# Substitutions in a minibinder against a FlgD/Vpr Ig-like domain

The target is a FlgD/Vpr Ig-like domain-containing protein from the FCB group.

Target sequence: MAVRYFPNPFNPETTIRYDLPEAGTVVLDIYNVSGQQLRSLVQEGQDAGEHVAIWDAQDNNGRPGSSGIYIYRLIVDGGTFSATQRMVLLK

Starting binder: QNKYSRDFLLKGALYVLDIDSEGSEKEVVKRILEYLREASKKVLDIIENGKDYLSKEFLDFMWEVYELLEEDIKFYEEILEELEKQ

Here is the predicted structure of the unmutated complex.
Amino acid sequence: MAVRYFPNPFNPETTIRYDLPEAGTVVLDIYNVSGQQLRSLVQEGQDAGEHVAIWDAQDNNGRPGSSGIYIYRLIVDGGTFSATQRMVLLK
Amino acid sequence: QNKYSRDFLLKGALYVLDIDSEGSEKEVVKRILEYLREASKKVLDIIENGKDYLSKEFLDFMWEVYELLEEDIKFYEEILEELEKQ
């Protein structure tokens, strides 16, 4: 019954979904496992509701990442709420 | 604090590799485990080598990452054990 996540080999993009219970300032960043920030996906105020961000596996300079583990971090209202999650990129 | 309840917790999307060969599921799990173990070791090395000079905020972030990786390792090890019994 458990849900399992396995990468699709022809899709280098990943989808990050989150729900805001009320409007807030959102920062959503991508890191490698060394803690280095590779990409900033969201840095703006957003309304309450469901949101989707897509990461195309590229850093801020458009350079593609290699297969491996990546981390996203969502911070709302300057740290009132934060969530850290991992992603697996398989090319 | 309660404004972000457990039901609000975010889940990242993972890519699924579709391999059309016998044993492909076992091979995908093994490969995921290799990446997870390598990542976990690297994160732990950063924590241990940096305890005396890295910020508490950065160390807390790295510990959070380490715990997530270790949970995934245990999960995929159980899957691999089940696949190897077949």
């Amino acid at each position: 019954m458990a849900v399992r996540y396995f990468p699709n080999p022809f899709n280098p993009e990943t989808t990050i979904r989150y729900d805001l219970p009320e409007a807030g300032t959102v920062v959503l960043d991508i890191y490698n496992v060394s803690g280095q920030q590779l990409r900033s996906l969201v840095q703006e105020g957003q309304d309450a509701g469901e949101h989707v961000a897509i990461w195309d596996a590229q850093d801020n300079n458009g350079r593609p990442g290699s297969s491996g583990i990546y981390i996203y971090r969502l911070i709302v209202d300057g740290g009132t709420f934060s969530a850290t999650q991992r992603m697996v990129l398989l090319k | 604090q309660n404004k972000y309840s457990r039901d609000f917790l975010l889940k990242g999307a993972l890519y699924v590799l579709d391999i059309d060969s016998e044993g492909s599921e076992k091979e995908v799990v093994k490969r995921i485990l290799e990446y997870l173990r390598e990542a976990s070791k690297k994160v732990l090395d950063i924590i241990e080598n940096g305890k005396d000079y890295l910020s508490k905020e950065f160390l807390d972030f790295m510990w959070e990452v380490y715990e997530l990786l270790e949970e995934d390792i245990k999960f995929y090890e159980e899957i691999l054990e089940e696949l190897e019994k077949q």

Every structure and effect described here is a computer prediction, with no laboratory measurement behind it.

## Helix 3 and the region around strand 1

The first mutant carries Asp72→Leu in the binder's helix 3, and its predicted effect is strongly negative. Asp72 lies against target Arg86 and forms a salt bridge with it, whereas the leucine mutant has no reliable bound structure. Leucine cannot pair with arginine's positive charge, so the lost bridge is the likely cause. The starting design remains the running best.

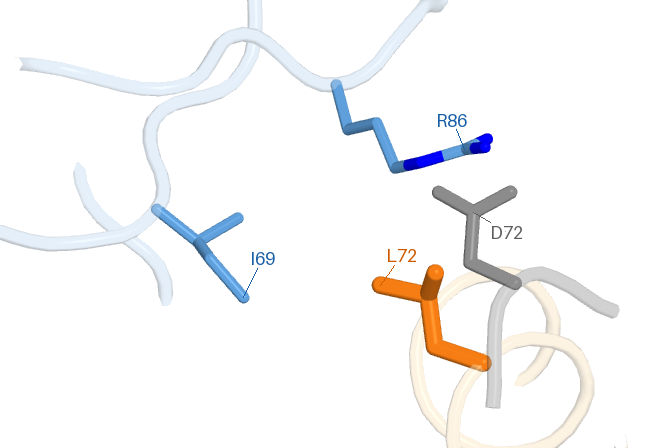
Asp72→Leu near target Ile69 and Arg86, with the old side chain in gray, the new one in orange and target residues in blue. These views use one predicted model apiece and draw its polar contacts as dashes; the text follows the consensus of the predictions, so the two can differ.

Tyr15→Gln, in the binder's strand 1, is predicted to be neutral. The tyrosine only grazes target Val88, and the glutamine finds no lasting partner as the binder shifts. The ring appears to contribute little here. The substitution is not kept.

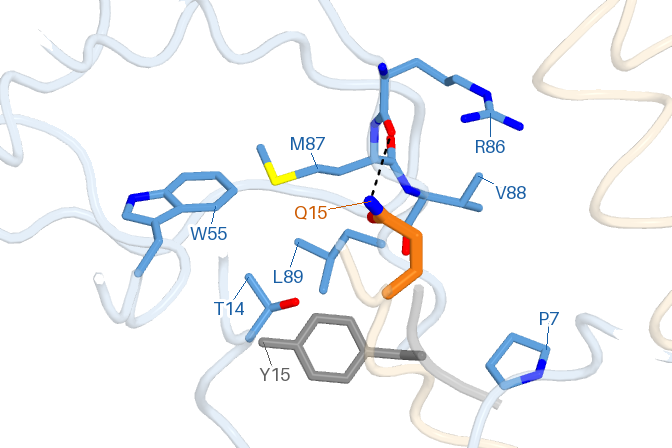
Tyr15→Gln with target Thr14, Arg86, Met87 and Val88.

Combining Leu10→Val in helix 1, Leu14→Ile in the following loop and Met62→Val in helix 3 has a negative predicted effect. The binder moves, position 14 trades packing on target Met87 for a faint contact with Val88, and position 62 loses target Gly35. Val10 gains only a light touch on target Gln85. Reduced packing may explain the result, though no one substitution can be blamed, and all are discarded.

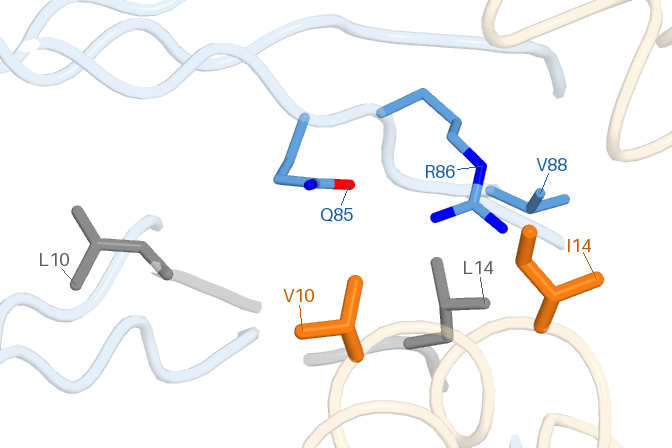
Leu14→Ile and Leu10→Val near target Gln85, Arg86 and Val88, with the old binder overlaid on the new pose.

For Leu17→Trp in strand 1, Ile46→His in helix 2 and Val65→Trp in helix 3, the joint predicted effect is strongly negative. The original side chains rest on target Leu90, Ser34 and Ile71, respectively, but the mutant cannot be placed with confidence. Two bulky indoles and a polar ring may crowd or mismatch sites that hold smaller aliphatic groups. Their separate roles are unresolved, and none is retained.

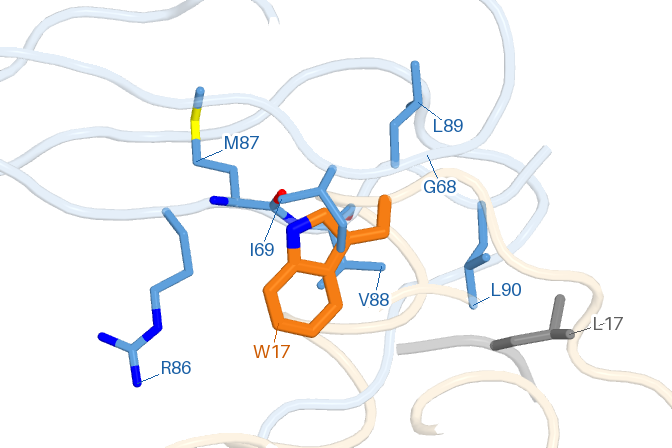
Leu17→Trp, overlaid on the earlier pose, near target Ile69, Val88, Leu89 and Leu90.

## The helices facing the target's Val33–Gly35 loop and nearby strands

Met62→Leu has a negative predicted effect. The binder's methionine lies on target Gly35, while leucine, in a shifted pose, just brushes target Val33. Glycine leaves its backbone exposed, and a long, flexible side chain may cover that surface better than a branched one. Met62 stays.

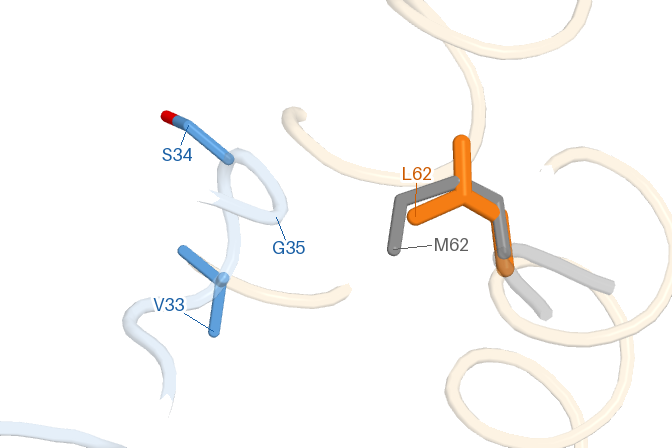
Met62→Leu beside target Val33, Ser34 and Gly35.

The mutant with Tyr4→Val in a loop, Val28→Leu in helix 2 and Phe75→Asp in helix 3 leaves the prediction essentially unchanged. None of the original residues holds a stable contact with the target, and among the replacements only Leu28 reaches it, grazing target Leu90. The binder also moves, bringing its Ile32 onto target Val88 and its Met62 onto target Ser34. These contacts bring no clear gain, and the running best stands.

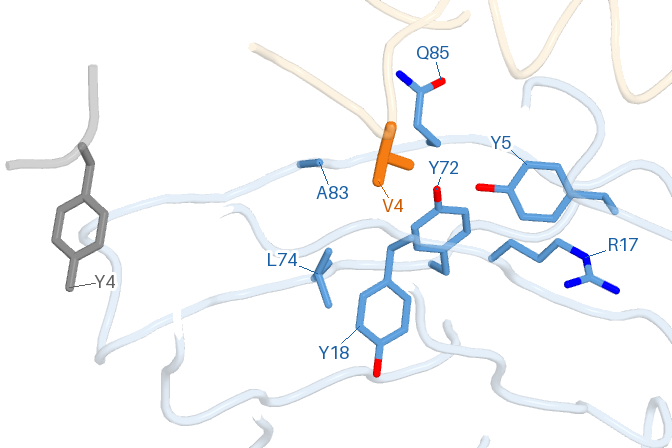
Tyr4→Val near target Tyr5, Arg17, Tyr72 and Gln85, with the old binder overlaid on the new pose.

Leu10→Glu, Ala39→Val and Leu68→Glu together have a strongly negative predicted effect. In the running best, Leu10 has no regular partner, Ala39 in helix 2 fits against target Val33 and Ile69, and Leu68 in helix 3 lies across target Thr84 and Arg86. No dependable complex emerges for the mutant. Valine may be too large for the alanine's site, or Glu68 may sacrifice useful nonpolar packing despite the nearby arginine. The causes cannot be separated, and the set is dropped.

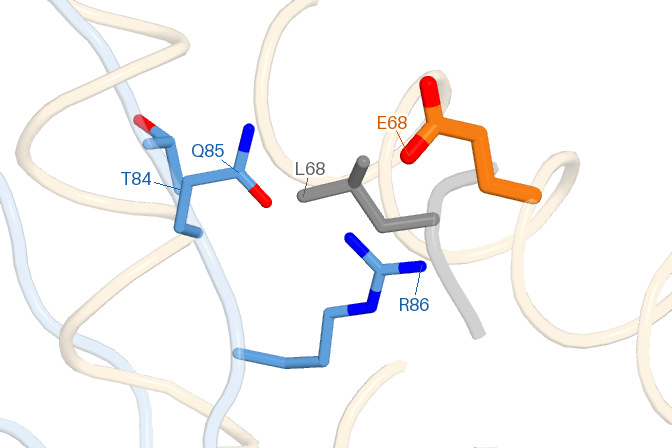
Leu68→Glu, overlaid on the earlier pose, with target Thr84, Gln85 and Arg86.

With Met62→Thr, the predicted effect is strongly negative. In place of the methionine's contact with target Gly35, there is no trustworthy binding arrangement at all. Threonine is short, polar and β-branched, so it probably lacks the reach and may also weaken helix 3. Like leucine, and like valine in the earlier combination, it points to a preference for the long, unbranched Met62, which is kept.

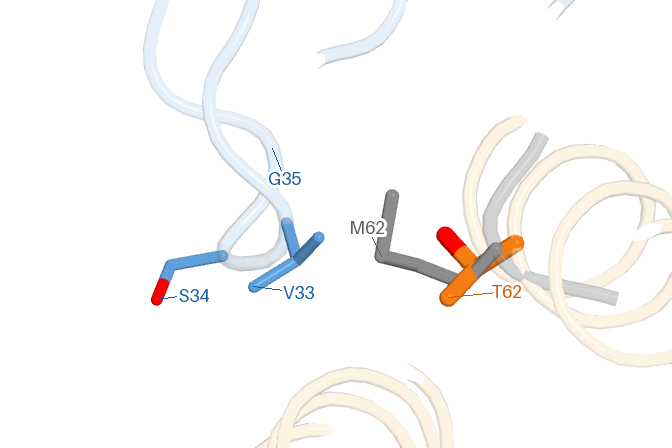
Met62→Thr, overlaid on the earlier pose, with target Val33, Ser34 and Gly35.

Val65→Met is neutral in the prediction. The binder's valine contacts target Ile71, and methionine preserves this contact while extending to target Val33. As the pose adjusts, binder Ile32 meets target Val88 and binder Met62 meets target Ser34. The site seems to accept a longer, flexible hydrophobic group without rewarding it, so Val65 remains.

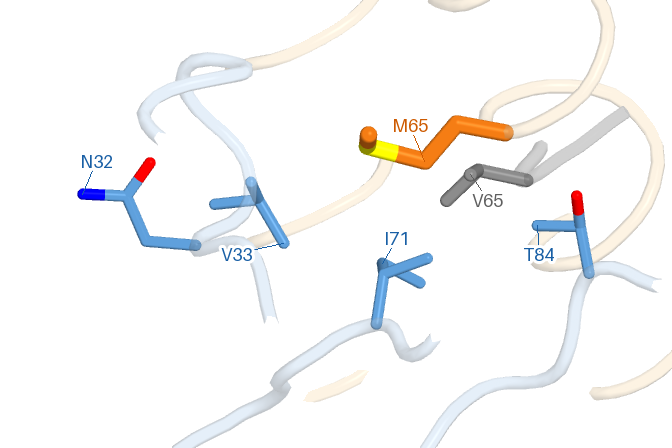
Val65→Met with target Asn32, Val33, Ile71 and Thr84.

## Strand 1 and the helix 3 surface near target Thr84

Leu17→Ile also makes no appreciable predicted difference. Both isomers lie against target Leu90, suggesting that either shape supplies the hydrophobic contact. The binder again shifts to place its Ile32 on target Val88 and its Met62 on target Ser34. The substitution is not adopted.

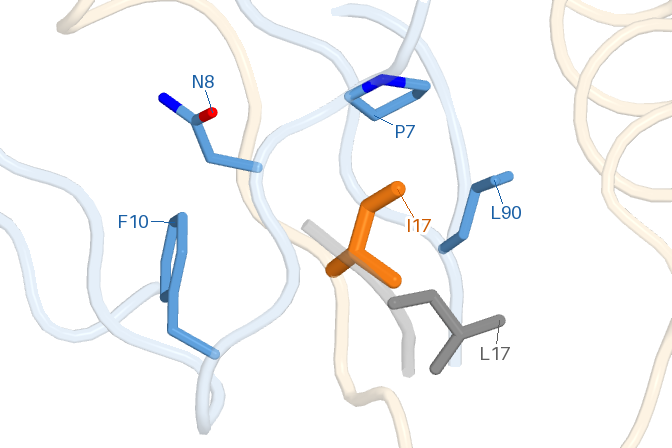
Leu17→Ile near target Pro7, Asn8, Phe10 and Leu90, with the old binder overlaid on the new pose.

The predicted effect of Phe61→Trp, in helix 3, is positive. Phenylalanine contacts target Tyr31, Ile71, Arg73 and Thr84. Tryptophan gives up Ile71, keeps the others, reaches target Gly35 and forms a hydrogen bond with Thr84. In the adjusted pose, binder Glu64 loses its own hydrogen bond and packing with Thr84, while binder Lys42 settles on target Val33 and binder Leu69 on target Arg86. The indole probably suits this partly polar patch because it combines a broad aromatic face with a hydrogen-bond donor. This mutant becomes the running best.

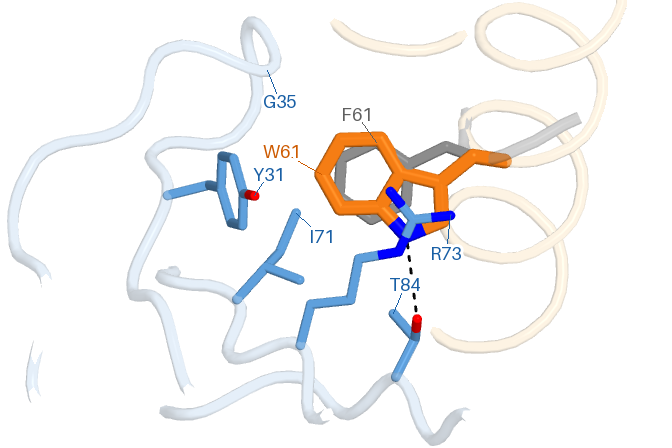
Phe61→Trp among target Tyr31, Gly35, Ile71, Arg73 and Thr84.

On this background, Ile19→Gln in strand 1 has a neutral predicted effect. Neither side chain engages the target consistently, which may explain why the change in polarity matters so little in this pose. Ile19 is retained.

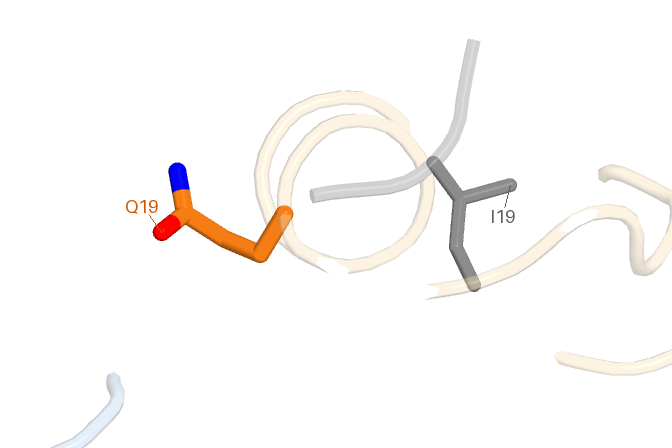
Ile19→Gln, with the old binder overlaid on the new pose and no target residue close enough to draw.

Glu64→Trp gives a strongly negative predicted effect. The glutamate now makes only marginal contact with target Thr84, yet the mutant has no reliable bound structure. So small a contact does not explain the result, although a second indole one helical turn from binder Trp61 could crowd the interface. Glu64 stays.

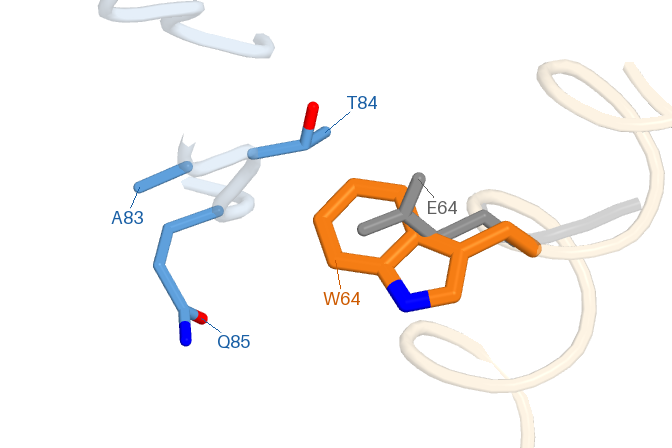
Glu64→Trp, overlaid on the earlier pose, with target Ala83, Thr84 and Gln85.

## Strand 1 and its flanking helices

Tyr15→Gln and Ile19→Gln, combined with Lys42→Glu in helix 2, are predicted to be neutral. Positions 15 and 19 have no persistent target contact before or after. Glu42 maintains the lysine's packing on target Val33 and adds a hydrogen bond to target Ser34, whose hydroxyl is a natural partner for a carboxylate. The added bond yields no evident advantage in this combination, which is set aside.

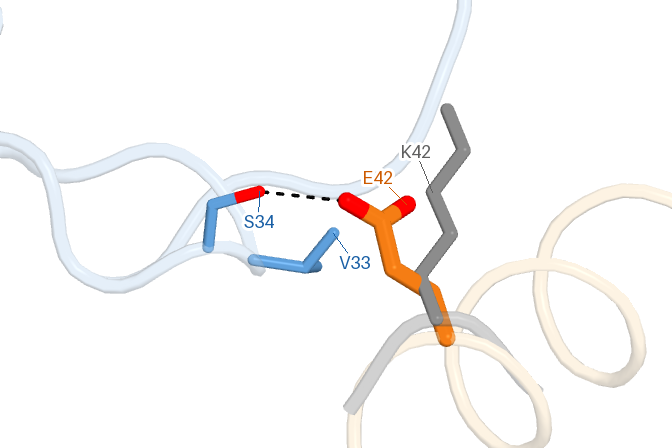
Lys42→Glu beside target Val33 and Ser34.

For Tyr15→Gln, Asp18→Phe and Lys42→Glu together, the predicted effect is positive. The binder repositions, and strand 1 pairs with the target's C-terminal strand. Gln15, at a previously unengaged position, hydrogen-bonds to the backbone of target Thr15, lies against target Met87 and pairs backbone to backbone with target Val88. Phe18 covers target Leu90, where the aspartate had no stable contact, and Glu42 again contacts target Val33 and bonds to Ser34. Binder Leu14 gains packing along target Arg86, Met87 and Val88. Binder Leu69 and Asp72 lose their packing on Arg86, but the Asp72 salt bridge survives.

The preceding mutant shares Gln15 and Glu42, which suggests that Phe18 helps by offering a nonpolar face to target Leu90. However, Asp18→Phe is never tested alone, and this mutant also keeps Ile19, so the gain belongs to the combination. All three substitutions enter the running best.

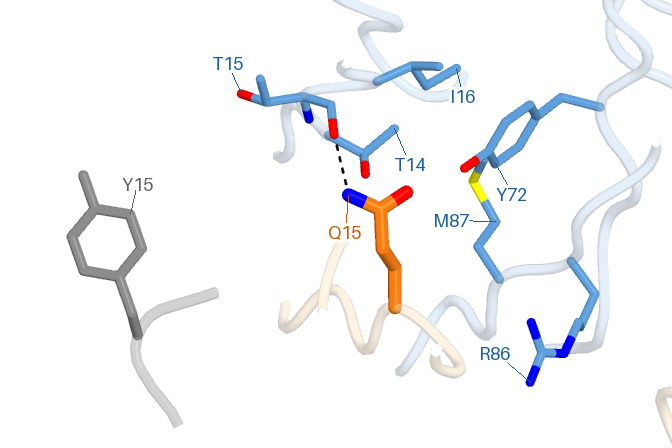
Tyr15→Gln near target Thr14, Thr15, Arg86 and Met87, with the old binder overlaid on the new pose.

Lys11→Asp, in helix 1, produces no clear predicted change. The lysine's faint contact with target Gln85 disappears, while binder Phe8, Leu9 and Leu10 come to rest on target Phe81, Gln85 and Arg17, respectively. Charge at this peripheral position appears unimportant, and Lys11 is kept.

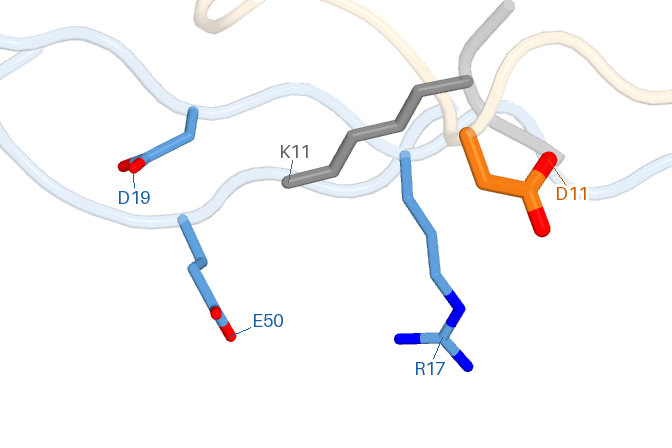
Lys11→Asp near target Arg17, Asp19 and Glu50.

Leu17→Met has a neutral predicted effect. The binder's leucine now sits among target Pro12, Glu13, Thr14 and Leu89, and its backbone bonds to target Val88 and Leu90. Methionine exchanges Pro12 for target Trp55 and Ala57 while preserving the rest. With the strand pairing intact, either hydrophobic side chain seems adequate, and Leu17 remains.

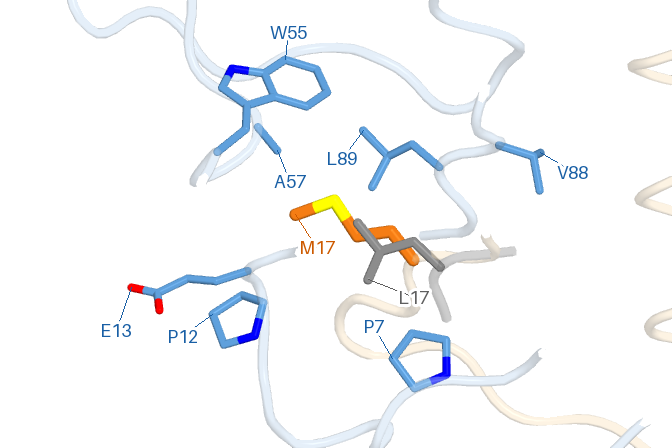
Leu17→Met among target Pro12, Glu13, Trp55, Ala57 and Leu89.

## The interface as a whole

The overall best design carries Tyr15→Gln, Asp18→Phe, Lys42→Glu and Phe61→Trp. Its interface is modelled with confidence, and the predicted effect relative to the starting design is strongly positive.

Final binder: QNKYSRDFLLKGALQVLFIDSEGSEKEVVKRILEYLREASKEVLDIIENGKDYLSKEFLDWMWEVYELLEEDIKFYEEILEELEKQ

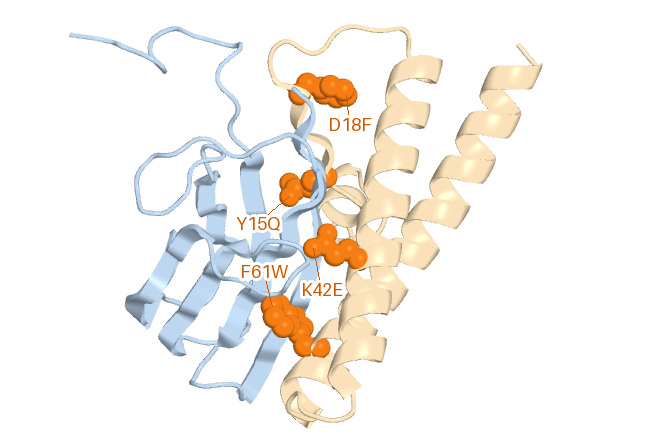
The final complex, with the target in pale blue, the binder in pale orange and side chains that differ from the start as orange spheres.

The predictions favor a binder that pairs with the target's C-terminal strand, using the backbones of Gln15, Leu17 and Ile19 to bond with target Val88 and Leu90. Hydrophobic side chains at binder positions 14 and 16–19 cover the surrounding surface, with leucine or methionine acceptable at 17. In helix 2, binder Tyr35 spans target Ser67–Ile69, Val88 and Leu90. The small Ala39 sits against target Val33 and Ile69, and Glu42 and Ile46 meet target Ser34.

In helix 3, the favored pattern is tryptophan at 61 to pack and hydrogen-bond at target Thr84, valine or methionine at 65 over target Ile71, leucine at 68, and aspartate at 72 to pair with target Arg86. Methionine is preferred at 62, although it is not among the final design's stable contacts.

The predictions argue against removing the charge at 72, placing shorter or branched side chains at 62, or putting tryptophan at 64. Tryptophan at 17 or 65, histidine at 46, valine at 39 and glutamate at 68 also warrant caution, though each is seen only within an unfavorable combination.